Interviewer: What is the target?

Designer: It is an ArnR1-like winged helix-turn-helix domain-containing protein from Sulfodiicoccus acidiphilus, possibly just one domain of it. The site spans helical, strand and loop residues.

Interviewer: The target sequence is: MRMLNKRELAIYLELRRKFGYLPFNIGDALSHMRPYFSPKVVLSVLRYLIKSGLVSEIDNFTFKLNDLEDYLFIDVVYPYLLRKASLRRRSQR

The starting nanobody, numbered sequentially along its chain, is: QVQLQESGGGLVQPGGSLRLSCAASGRTIRGRPASWFRQAPGKEREFVAVALPNGLGTFYADSVQGRFTVSRDDAKNTVYLQMNSLKPEDTAVYYCAIHATKRVLDEDYYWGQGTQVTVSS

How do they meet?

Designer: The binder's CDR1 and CDR2 loops rest against the target's Phe61, with CDR2 also covering a helical face around Gly27. CDR3 reaches the target's Ile26, Arg47, Glu57, Asn60 and Phe63. All structures and outcomes here are computed, not measured. Each round is compared with the incumbent, the best design so far.

Interviewer: What does Arg30→Ser + Leu52→Phe do?

Designer: It is a predicted gain and becomes the incumbent. Position 30 has no steady contact either way. Leu52 only grazes the target, whereas Phe52 packs against its Ile26 and Leu30, plausibly filling hydrophobic space. The binder's Tyr60, Asp62 and Gln65 also gain polar bonds to the target's Arg34, while its Phe59 loses some packing. Neither replacement can take sole credit.

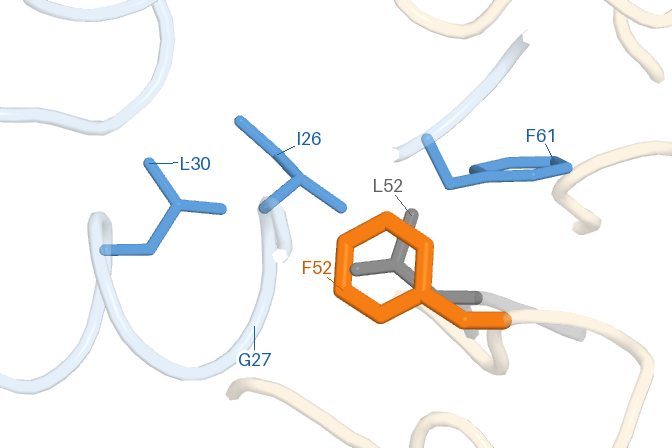
Leu52→Phe near the target's Ile26 and Leu30, with the old side chain gray, the new one orange and target residues blue. In every panel, a dashed line is a polar contact in that particular model; only those that persist from model to model count as bonds in the text.

Interviewer: And Leu56→Asp + Val104→Ile?

Designer: That is a large predicted loss. Leu56 lies against the target's Asn25 and Phe61. Val104 sits among its Ile26, Phe61 and Phe63 and hydrogen-bonds to Asn60, backbone to backbone. The variant has no reliable pose, perhaps from added charge, added bulk or both.

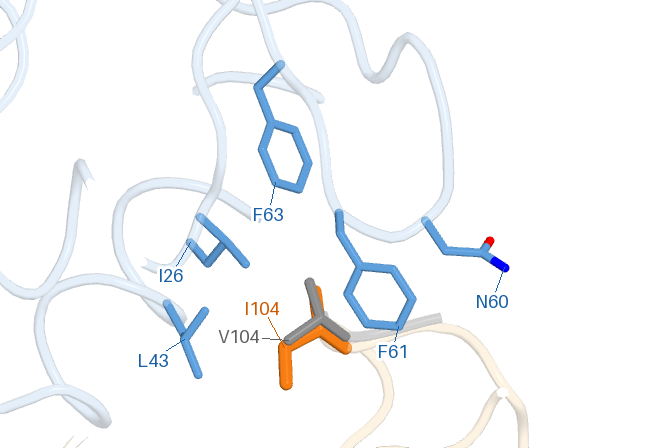
Val104→Ile among the target's Ile26, Phe61 and Phe63.

Interviewer: What about Pro33→Gly + Phe59→Ile?

Designer: The pair is predicted to be very damaging. Pro33 touches the target's Phe61, and Phe59 covers its Leu30, Arg34 and Pro39. Glycine may loosen CDR1 and isoleucine offers less surface, but no dependable complex emerges to tell these apart.

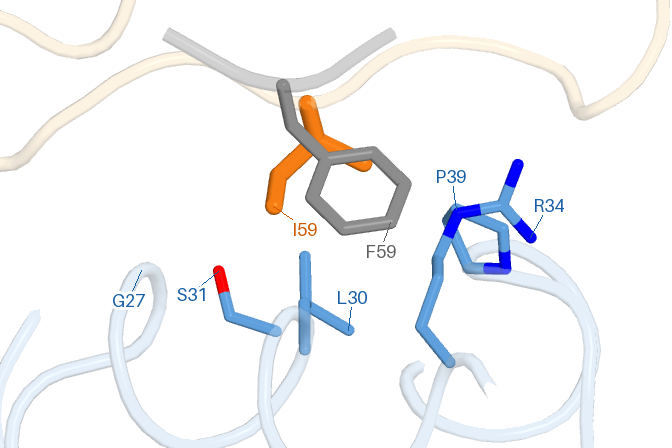
Phe59→Ile beside the target's Leu30, Arg34 and Pro39.

Interviewer: How does Arg103→Tyr fare?

Designer: It is expected to be a much weaker binder. Arg103 packs against the target's Glu57 and forms a salt bridge with it. Tyrosine cannot supply that charge, which may be why the pose becomes uncertain.

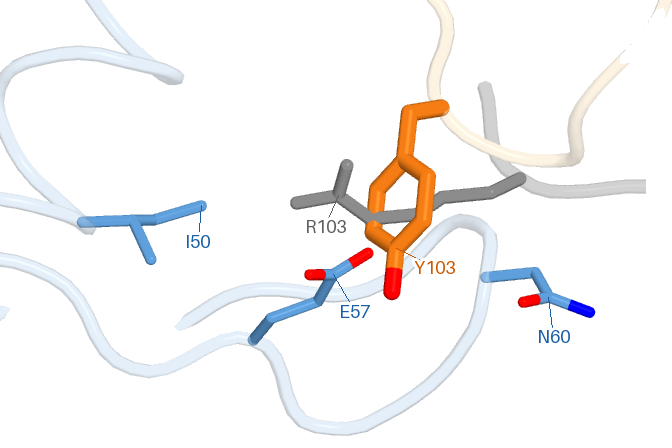
Arg103→Tyr near the target's Glu57, with the variant laid onto the earlier pose.

Interviewer: And Arg103→Asn + Val104→Ser?

Designer: This is far inferior by the score, and the binder cannot be placed with confidence. It gives up both the charge facing the target's Glu57 and the nonpolar side chain against Ile26, Phe61 and Phe63.

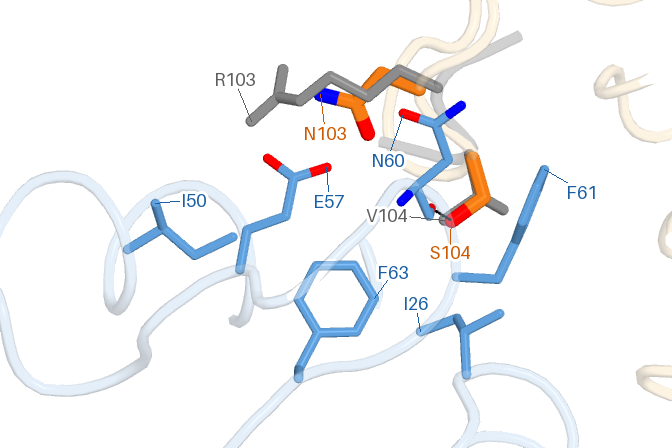
Arg103→Asn + Val104→Ser near the target's Glu57, Phe61 and Phe63.

Interviewer: What happens with Leu105→Arg?

Designer: It is predicted to diminish binding sharply. Leu105 nestles against the target's Leu43, Arg47 and Phe63, and its backbone hydrogen-bonds to Arg47. No clear pose remains; a positive charge probably suits neither the greasy patch nor the neighboring arginine.

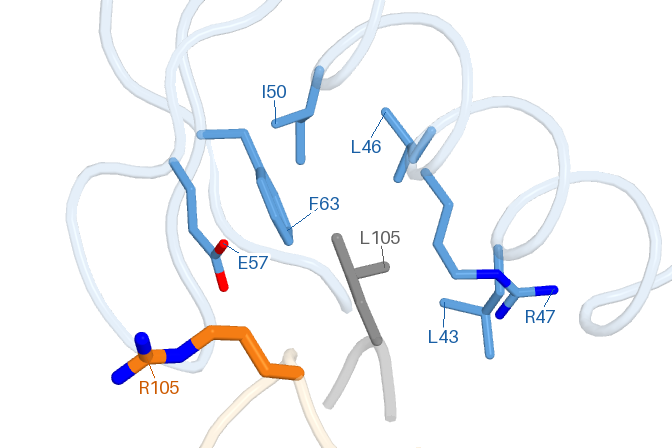
Leu105→Arg near the target's Leu43, Arg47 and Phe63, with the variant laid onto the earlier pose.

Interviewer: And Pro33→Phe?

Designer: A large loss is predicted, with no trustworthy placement. Compact proline fits beside the target's Phe61, whereas phenylalanine may crowd that spot or alter the shape of CDR1.

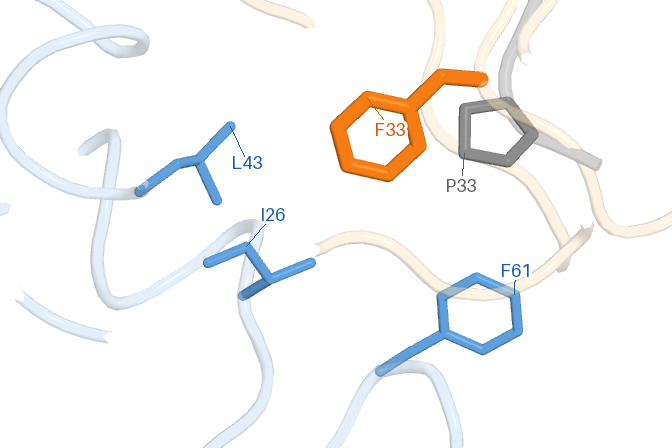
Pro33→Phe beside the target's Phe61.

Interviewer: What does Leu56→Gly do?

Designer: It is predicted to be highly damaging, leaving the pose unresolved. Glycine has no side chain to lay against the target's Asn25 and Phe61, which suggests that leucine's packing matters.

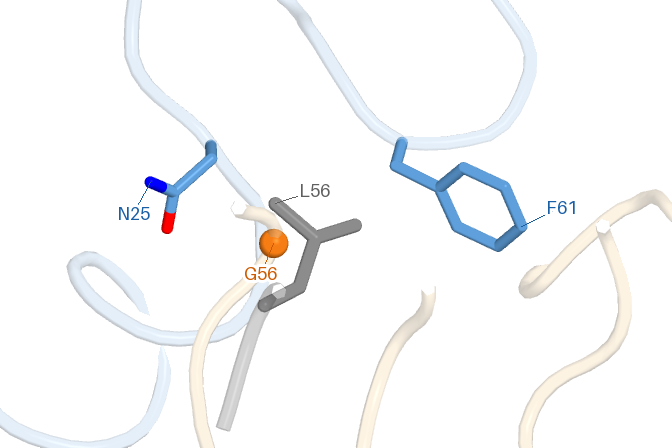
Leu56→Gly near the target's Asn25 and Phe61.

Interviewer: How about Arg103→Asn alone?

Designer: That is expected to be a far weaker binder, with no settled pose. Asparagine is short and neutral, so it cannot form the salt bridge to the target's Glu57. Since it suffices alone, the earlier pairing says little about Ser104.

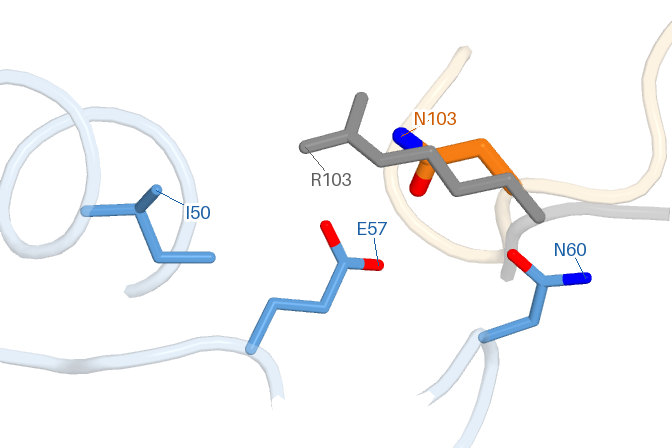
Arg103→Asn near the target's Glu57 and Asn60.

Interviewer: And Phe52→Trp + Leu56→Trp?

Designer: Together they are a heavy predicted loss. Phe52 meets the target's Ile26 and Leu30, and Leu56 its Asn25 and Phe61. Two bulky rings may overfill this space, though no reliable structure is available to confirm it.

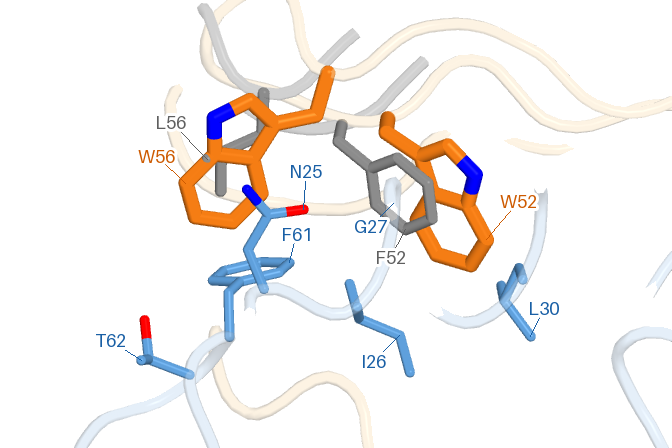
Phe52→Trp + Leu56→Trp near the target's Asn25, Ile26, Leu30 and Phe61.

Interviewer: What comes of Ala100→Lys + Asp106→Ser?

Designer: The pair is predicted to boost binding and becomes the incumbent. Neither original residue has a steady contact, nor does Lys100, and Ser106 just brushes the target's Arg47. The binder's Phe59 and Val104 gain packing on the target's Gly27 and Asn60 respectively, while the bonds to Arg34 from the first round disappear. The contacts do not clearly explain the result.

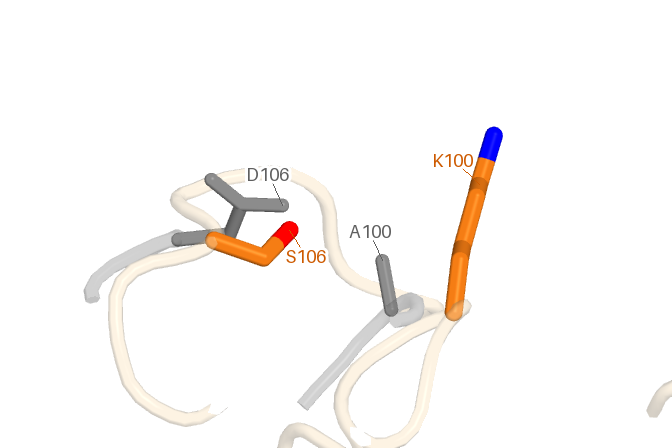
Ala100→Lys + Asp106→Ser, with no target residue close enough to draw.

Interviewer: And Pro33→Asp + Arg103→Glu?

Designer: That is much inferior by the score, without a credible pose. An acid replaces the proline beside the target's Phe61, and another faces its Glu57, probably turning attraction into repulsion.

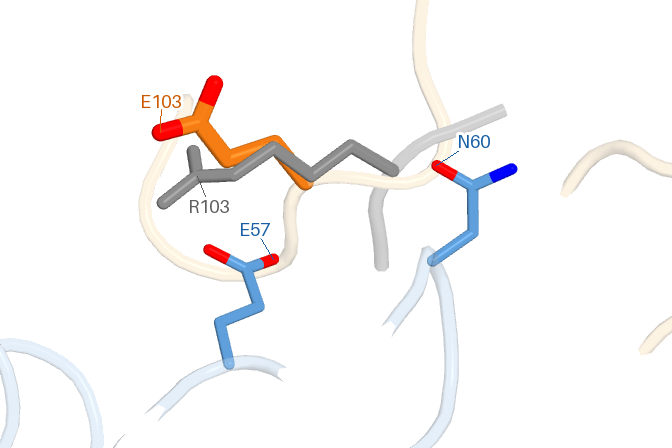
Arg103→Glu near the target's Glu57, with the variant laid onto the earlier pose.

Interviewer: What about Phe59→Tyr + Glu107→Gln?

Designer: It is expected to be a weaker binder. Tyr59 keeps the target's Leu30 and Pro39 and hydrogen-bonds to the Gly27 backbone, but loses packing on Gly27 and Ser31. Gln107 still touches the target's Arg47, without glutamate's salt bridge. Either replacement could be responsible, and new contacts from the binder's Gln65 and Leu105 apparently do not compensate.

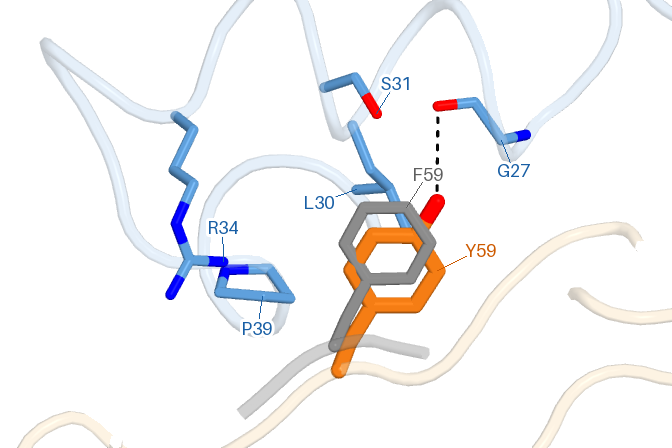
Phe59→Tyr beside the target's Gly27, Leu30 and Pro39.

Interviewer: And Arg103→His?

Designer: It is predicted to diminish binding greatly, and the placement is unreliable. Histidine is shorter and mostly uncharged at neutral pH, so it is probably a poor partner for the target's Glu57.

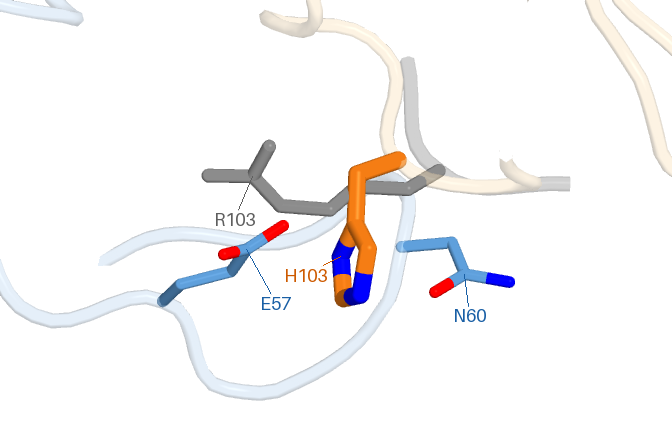
Arg103→His near the target's Glu57 and Asn60.

Interviewer: How does Lys102→Gln fare?

Designer: It is predicted to be advantageous and is carried forward as the incumbent. Lys102 only skims the target's Asn60 and Phe61, whereas Gln102 packs against Asn60. A neutral amide may settle more easily beside that polar loop residue.

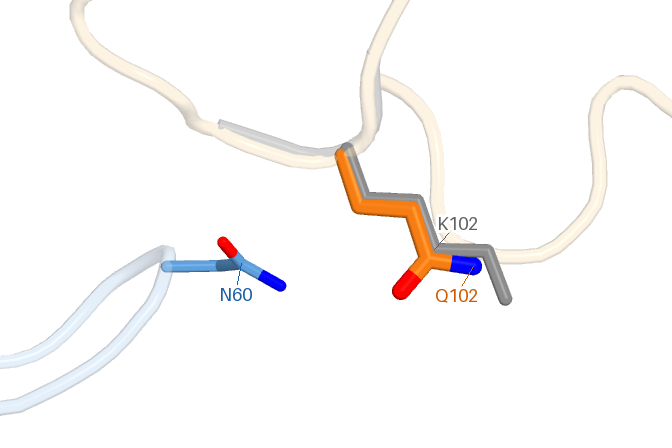
Lys102→Gln beside the target's Asn60.

Interviewer: And Phe59→Thr?

Designer: That is a large predicted loss. Phenylalanine spans the target's Gly27, Leu30 and Pro39, but threonine reaches only Pro39. The binder's Tyr60 gains a backbone hydrogen bond to the target's Arg34, yet the ring's broad coverage seems to matter more.

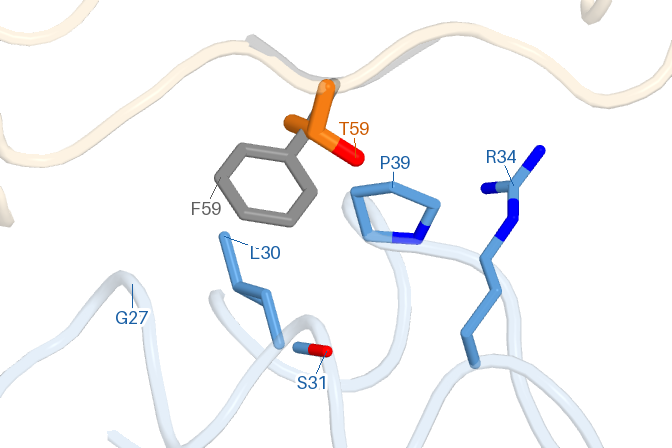
Phe59→Thr beside the target's Gly27, Leu30 and Pro39.

Interviewer: What does Leu56→Ile + Ser106→Leu do?

Designer: It is far inferior by the score. Ile56 keeps the target's Phe61 but loses Asn25, perhaps because it branches differently. Leu106 drops serine's faint contact with the target's Arg47, and the binder's Val104 stops packing on Asn60. The binder's Pro33, Phe52 and Pro53 all gain contact with Phe61, so extra contacts alone are no guide.

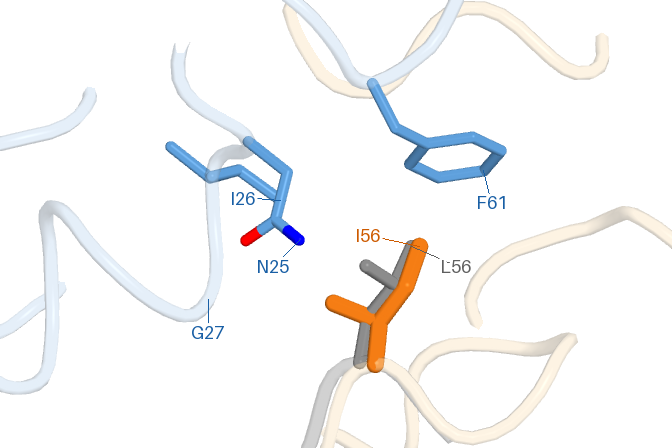
Leu56→Ile near the target's Asn25 and Phe61.

Interviewer: And Val104→Leu + Glu107→Asp?

Designer: These are predicted to be severely damaging, with no convincing pose. Leucine may be too large for valine's niche among the target's Ile26, Asn60, Phe61 and Phe63. Aspartate keeps the charge but may fall short of its Arg47.

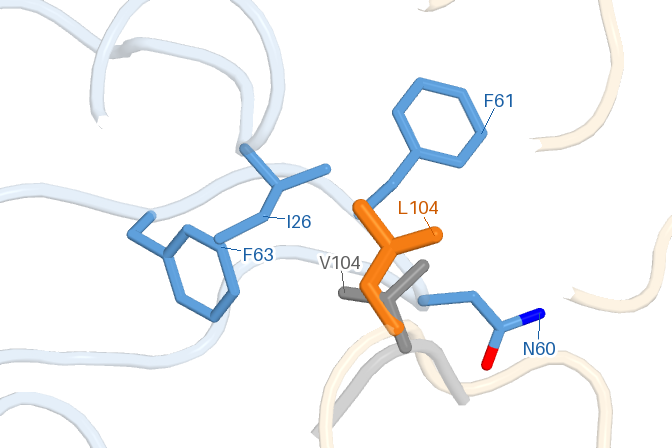
Val104→Leu among the target's Ile26, Phe61 and Phe63, with the variant laid onto the earlier pose.

Interviewer: What about Leu56→Gly + Arg103→Ser?

Designer: The result is expected to be a much weaker binder, and its pose shifts. Gly56 trades packing on the target's Asn25 and Phe61 for a backbone hydrogen bond with Gly27. Ser103 loses the salt bridge to the target's Glu57 and merely grazes Phe61. Despite new packing by the binder's Pro33 and Phe52, its Gln102 packing and Val104 backbone bond to the target's Asn60 are lost.

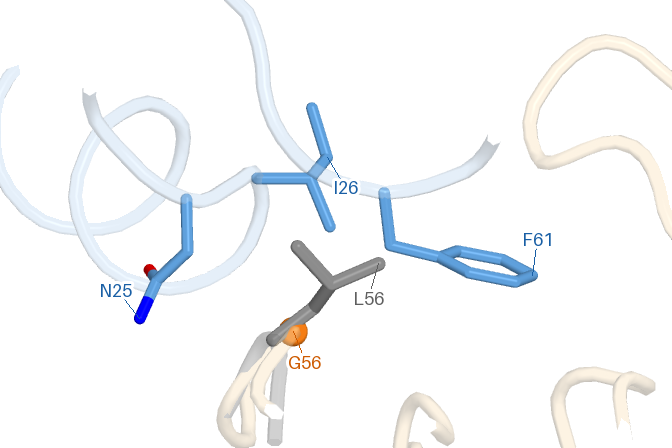
Leu56→Gly near the target's Asn25 and Phe61, with the old binder laid onto the new pose.

Interviewer: Which design is best overall?

Designer: The one carrying Arg30→Ser + Leu52→Phe + Ala100→Lys + Asp106→Ser + Lys102→Gln. It is far superior to the start by the score, with a moderately confident interface, though real binding is unknown.

Its sequence is: QVQLQESGGGLVQPGGSLRLSCAASGRTISGRPASWFRQAPGKEREFVAVAFPNGLGTFYADSVQGRFTVSRDDAKNTVYLQMNSLKPEDTAVYYCAIHKTQRVLSEDYYWGQGTQVTVSS

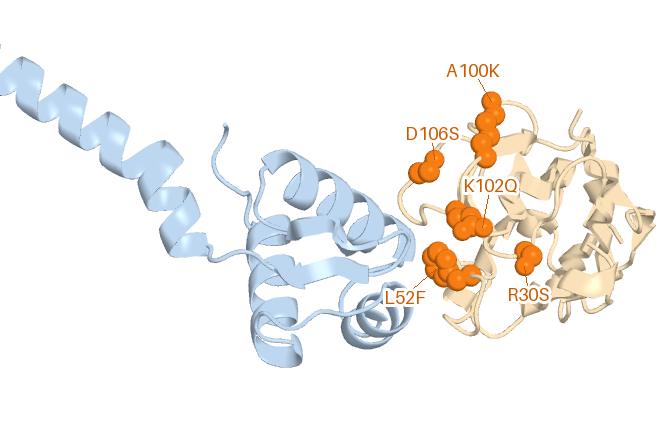
The final complex, with the target pale blue, the binder pale orange and side chains that differ from the start as orange spheres.

Interviewer: What does this target want from a binder?

Designer: The predictions favor well-fitted hydrophobic side chains flanked by charge pairs. In CDR2, that means Phe52 against the target's Ile26 and Leu30, Leu56 against Asn25 and Phe61, and Phe59 across Gly27, Leu30 and Pro39. In CDR3, they favor Val104 by the target's Phe61 and Phe63, Leu105 by Leu46, Arg47 and Phe63, and neutral Gln102 by Asn60. The binder's Arg103 pairs with the target's Glu57, and its Glu107 with Arg47.

They disfavor giving up Arg103, shrinking positions 56 or 59, putting arginine at 105 and enlarging Pro33. The case for Phe52, Val104 and Glu107 is less direct, because those positions change only alongside others.